Interviewer: The target is a LexA repressor DNA-binding domain-containing protein from Hyphomicrobiales, possibly just one domain of it.

Target sequence: MTGGLTHQQADTLRFIQAFITESGGAGPSYDEIKDALGLASKSGVNRLLKALEERGRIRRLPHRARAIEIIRGV

Starting minibinder: SEEEEEEENGEFLSKKDREILKAVKKKVLPFVKKKGRVSRKDRRRLAREVVKEMGLSKEEARHARLFMTVIVQTIDRRMKRKAKKKKKKKKQ

Here is the predicted structure of the unmutated complex.
């Protein structure tokens, strides 16, 4: 699982997937991700999400809070 | 390539991760019902209990802590949503 992801990126994805499952489909906020990973800033969260998005692992919908989706492959 | 990254593409949570998440949930729900809140100290203690009970590795223990946060935050969000609906209904 971590072959193409850093440990932190993998943990972020793991957190998002579990959160969506437990919330009934809603993605976590930037603050919730920040708290879970113990990060000092939201810019660090944004960088992680951007990296996951670039790798095709998540999608972020514009103009919608908590609109993070996990992209499933084949 | 025919050697698929199947476990990465189909499910991001492993079978073990799902077991850990379930165990964390079983640990937290009764605690929240009694105390109404889970402090950071409580999160750490409850996660250690799950780690010990399941014999989790160092990496798996990290997953348990992530999942502890998931459960606490989603319960928190759900409770906020219910309180908001009750308040709105009473104002009618």

How does the binder sit?

Designer: Its helix 4 lays V70 and T74 against the target's F19 and E22. Binder loop residues F12 and L13 meet target Q17, and salt bridges reach target D11, R14, E22, E32 and D35. All structures and outcomes here are computed by a model, not measured.

Interviewer: What does H63R do in helix 4?

Designer: Predicted binding is unchanged. Arginine still packs on target R14, but trades histidine's hydrogen bond for a nearby like charge. That bond appears dispensable.

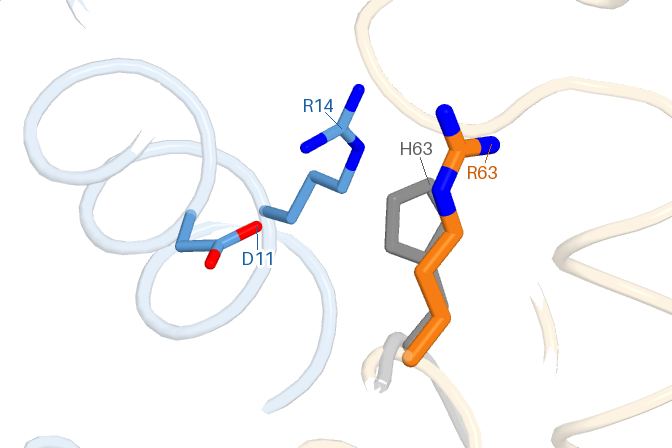
H63R near target D11 and R14, with the old side chain gray, the new one orange and target residues blue. Throughout, dashed lines are the polar contacts of just the one model drawn; the text follows the consensus of the predictions, so the two can differ.

Interviewer: And D17E/T69N/V70I?

Designer: This is expected to be a far weaker binder. The original residues bridged to target R14, touched A36 and nestled among F15, A18, F19 and E22, respectively. Now the model cannot place the binder reliably, so no new contacts reveal which substitution is responsible.

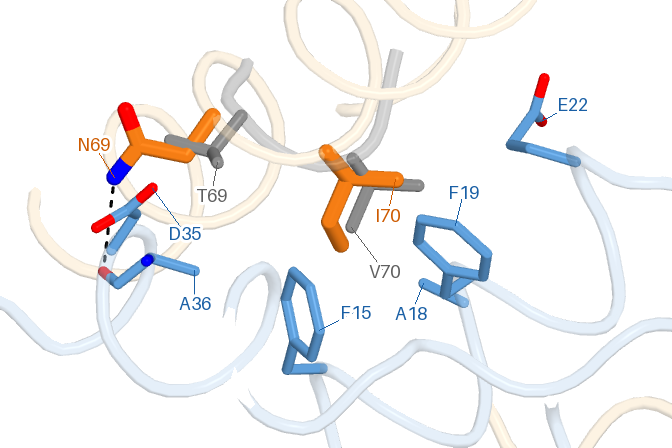
V70I and T69N with target F15, A18, F19, E22 and A36.

Interviewer: How does R40K/T74I/R78S fare?

Designer: It is about as likely to bind, by the model. Lysine keeps the salt bridge to target D35, and isoleucine covers F19, E22 and S23 as threonine did. Serine drops arginine's hydrogen bond to the target's E22 backbone, with no evident net cost.

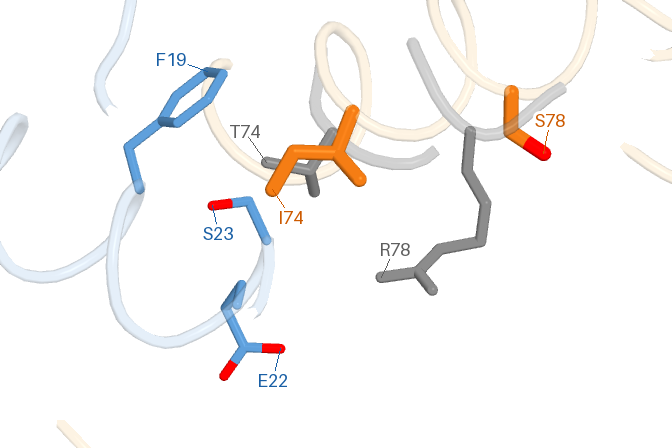
T74I and R78S beside target F19, E22 and S23.

Interviewer: What about K15R/I71M/T74V?

Designer: The set is computed to be neutral. Binder position 15 makes no lasting contact either way, while methionine replaces isoleucine against target E22. Valine preserves threonine's shape and packing, suggesting the hydroxyl is unnecessary.

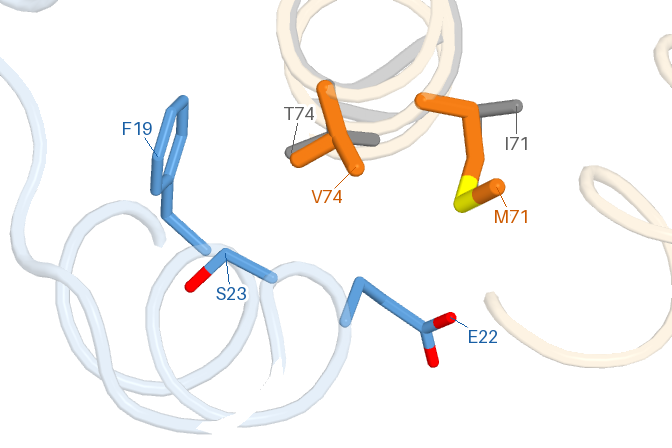
T74V and I71M beside target F19, E22 and S23.

Interviewer: What happens with E11R, in the loop?

Designer: Predicted binding holds level. Both side chains only graze target Q17, which may be why reversing the charge matters little.

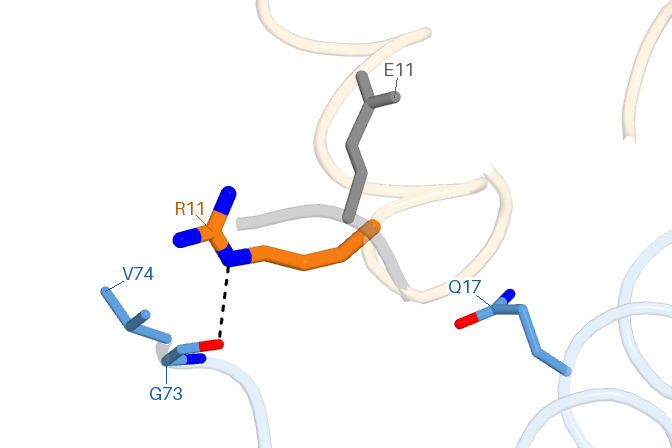
E11R near target Q17, G73 and V74.

Interviewer: And E5L/E8L/I71M?

Designer: This is predicted to improve binding and becomes the parent. The contacts don't explain it: binder positions 5 and 8, in helix 1, have no steady target contact before or after, and position 71 still rests on target E22. I71M appeared in a neutral round, which hints at the leucines, but no substitution is isolated.

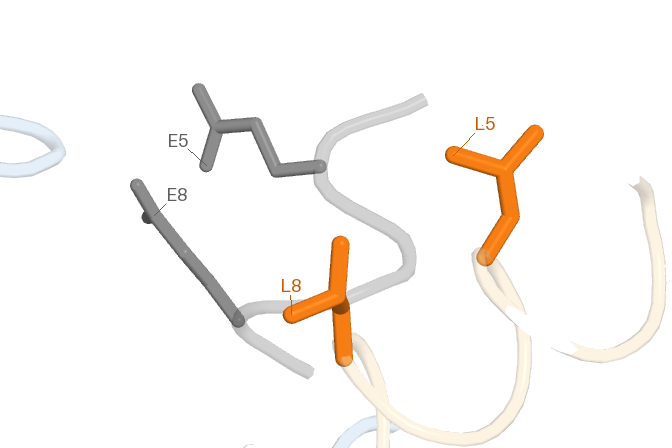
E8L and E5L, with the old binder laid onto the new pose and no target residue close enough to draw.

Interviewer: What does R40K do alone, in helix 3?

Designer: The model expects no real change. Either positive side chain pairs with target D35, so charge seems to matter more than shape.

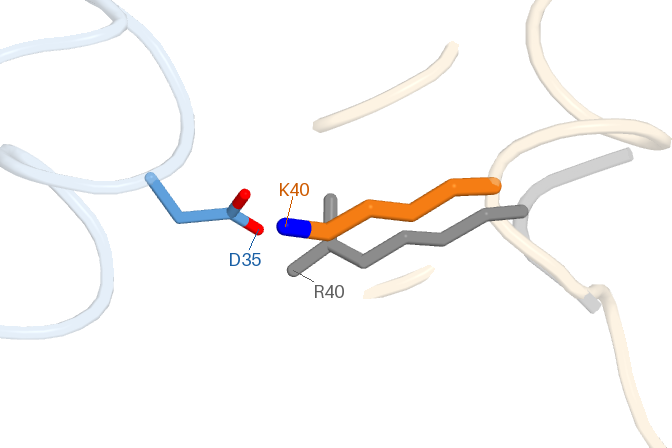
R40K beside target D35.

Interviewer: How about L21H/M71Y/Q73F?

Designer: That is computed to be unfavorable. Binder position 21 stays peripheral, and tyrosine still packs on target E22. Phenylalanine lies on target F19, E32 and D35 but cannot make glutamine's hydrogen bonds to D35 and the E32 backbone. The pose shifts, gaining some packing while binder L13 loses its packing on target Q17 and A18. Added bulk or lost hydrogen bonds could be responsible.

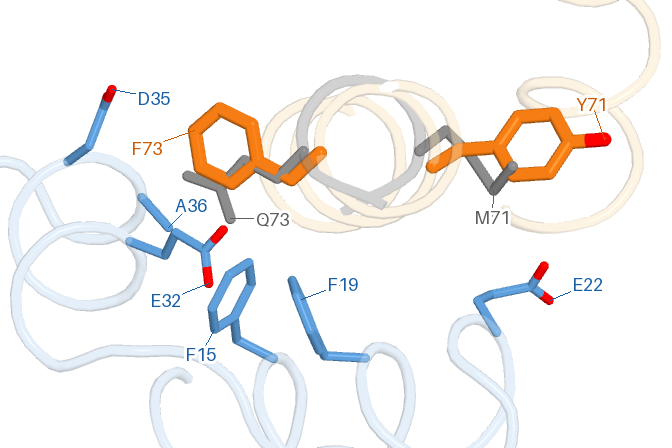
Q73F and M71Y with target F19, E22, E32 and D35.

Interviewer: And V70T, in helix 4?

Designer: It leaves predicted binding much as it was. Threonine loses valine's contact with target E22 but keeps F15, A18 and F19. Its similar branched shape probably suffices for this hydrophobic patch.

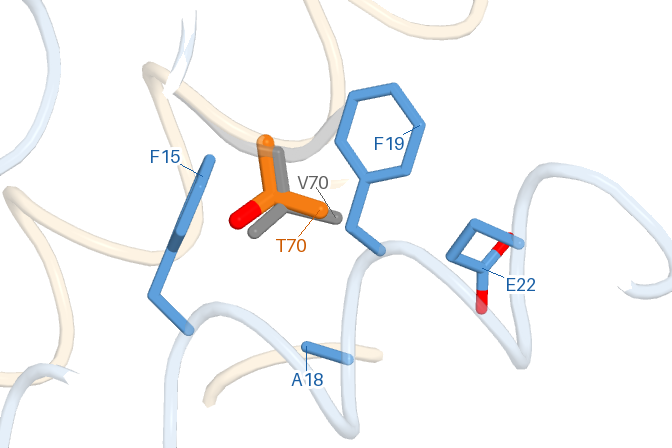
V70T among target F15, A18, F19 and E22.

Interviewer: What comes of F12Y, in the loop?

Designer: It is expected to be a stronger binder and is carried forward as the parent. Phenylalanine packed on target L13 and R14; tyrosine packs on target L13, Q17 and I70, retaining the backbone hydrogen bond to Q17. It adds a hydrogen bond to target R57, and binder E11 gains a salt bridge with target R72. The hydroxyl plausibly helps anchor the loop.

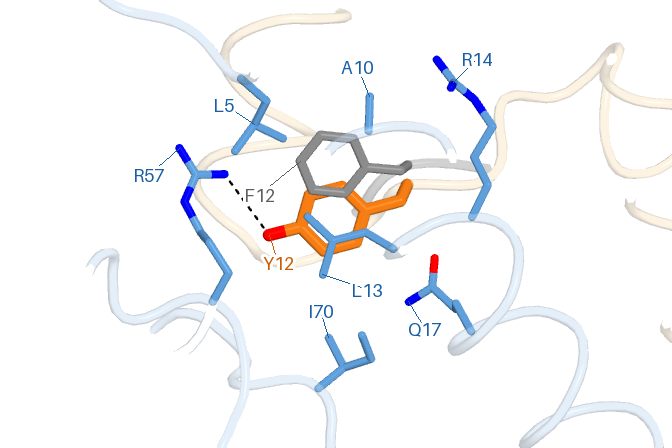
F12Y with target L13, R14, Q17, R57 and I70.

Interviewer: What about E11N/T69V/R77Q?

Designer: Binding is predicted to stay about the same. Asparagine gives up the bridge to target R72, while valine touches target A36 as threonine did. Glutamine stays against target R66 without arginine's like charge. These effects may be small or may cancel.

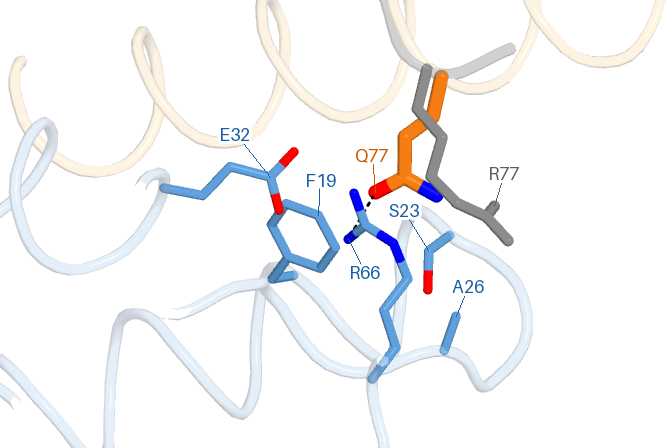
R77Q near target F19, E32 and R66.

Interviewer: And E11R/L13F/R62K?

Designer: This design is less likely to bind, by the model. Arginine loses the bridge to target R72, and lysine the one to D11. Phenylalanine still packs on target Q17 and A18, but lacks leucine's R14 contact and backbone hydrogen bond to Q17. The loop finds new contacts, yet binder G10 loses its backbone bonds and Y12 its bond to target R57. Loop disruption is a plausible cause, though no single substitution can be blamed.

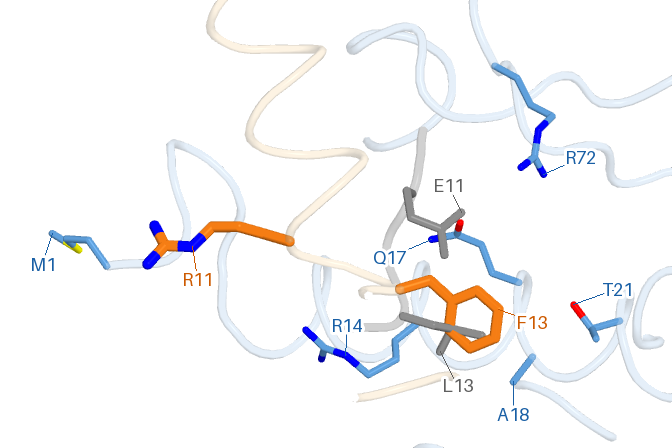
L13F and E11R near target R14, Q17, A18 and R72.

Interviewer: How does R62H fare in helix 4?

Designer: It is computed to make little difference. Histidine replaces the salt bridge to target D11 with a hydrogen bond and packing, and removes a like charge near target R14. That looks like an even trade.

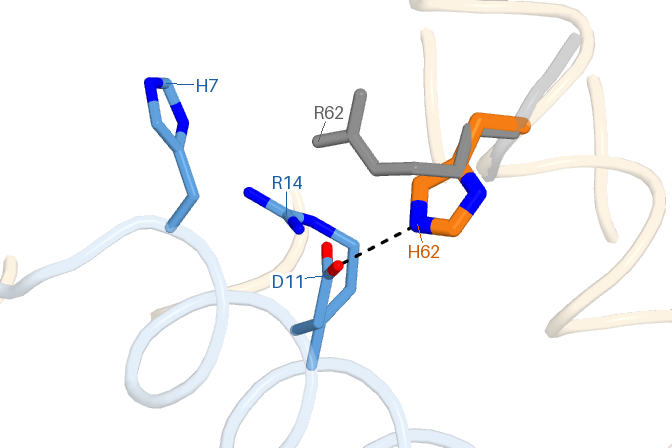
R62H with target H7, D11 and R14.

Interviewer: And R77E, further along that helix?

Designer: The prediction hardly moves. Glutamate turns arginine's repulsion with target R66 into a salt bridge, but sits near the negative target E32. With opposite charges flanking the site, neither sign seems preferred.

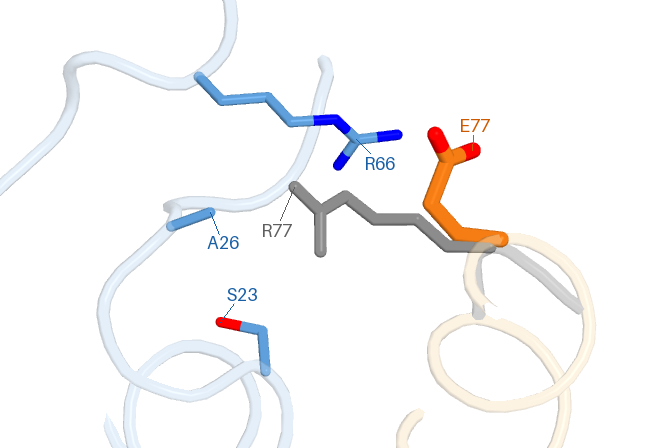
R77E near target S23, A26 and R66.

Interviewer: What does L13M/L21Q/L66D do?

Designer: It is predicted to impair binding severely. Methionine loses leucine's packing on target R14 and backbone bond to Q17, and glutamine leaves target E22. Aspartate bridges to R14 but puts a negative charge beside target D11, where leucine packed. Binder G10, E11 and Y12 also lose polar contacts. Repulsion and a loosened loop may both contribute.

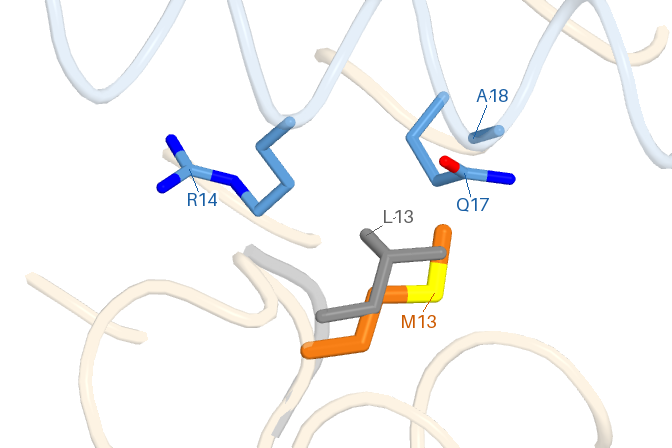
L13M beside target R14, Q17 and A18.

Interviewer: And E7D/L13A/T74S?

Designer: The model expects a weaker binder. Binder position 7 only skims the target either way. Alanine loses all of leucine's contacts, and serine merely brushes target E22 where threonine also covered F19 and S23. Binder G10 loses its backbone bonds, and E11 switches from target R72 to R57. The smaller side chains probably leave both patches underpacked.

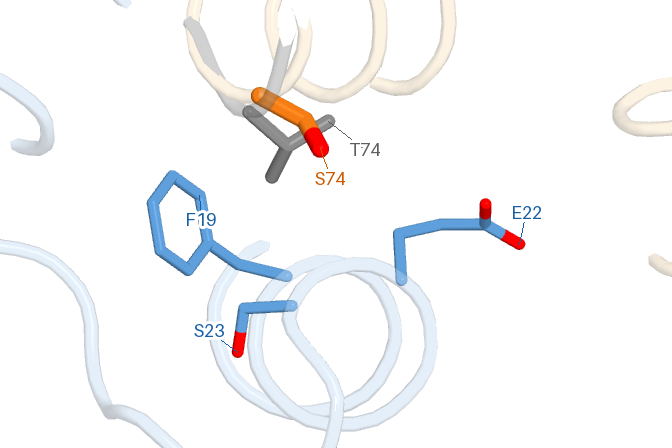
T74S beside target F19, E22 and S23.

Interviewer: Which design is best overall?

Designer: The one carrying E5L/E8L/F12Y/I71M. It is predicted to bind far better than the start, with a confidently modelled interface.

Final sequence: SEEELEELNGEYLSKKDREILKAVKKKVLPFVKKKGRVSRKDRRRLAREVVKEMGLSKEEARHARLFMTVMVQTIDRRMKRKAKKKKKKKKQ

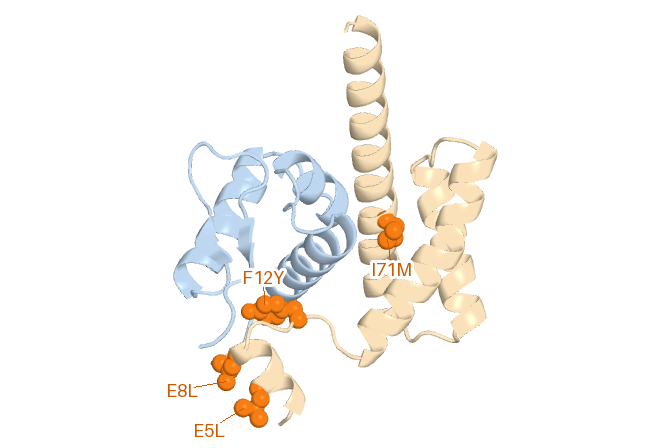
The final complex, with the target pale blue, the binder pale orange and side chains that differ from the start as orange spheres.

Interviewer: So what does this target want from a binder?

Designer: The predictions favor a loop hydrogen-bonded through its backbone to target Q17, with tyrosine at binder position 12 reaching target R57. They favor keeping binder L13, since every design replacing it is predicted weaker, though always alongside other substitutions.

Against the target patch around F19, they favor branched side chains: valine or threonine at binder position 70, and threonine, valine or isoleucine at 74. Near target D35, arginine or lysine suits binder position 40, and glutamine supplies hydrogen bonds from 73. Binder positions 11, 62, 63 and 77 tolerate some change. The leucines at 5 and 8 are worth keeping, though their role is unexplained.

More tentatively, because these changes came in groups, the predictions argue against aspartate at binder position 66 beside target D11, aromatics at 71 and 73, shrinking 13 and 74, and combining D17E/T69N/V70I.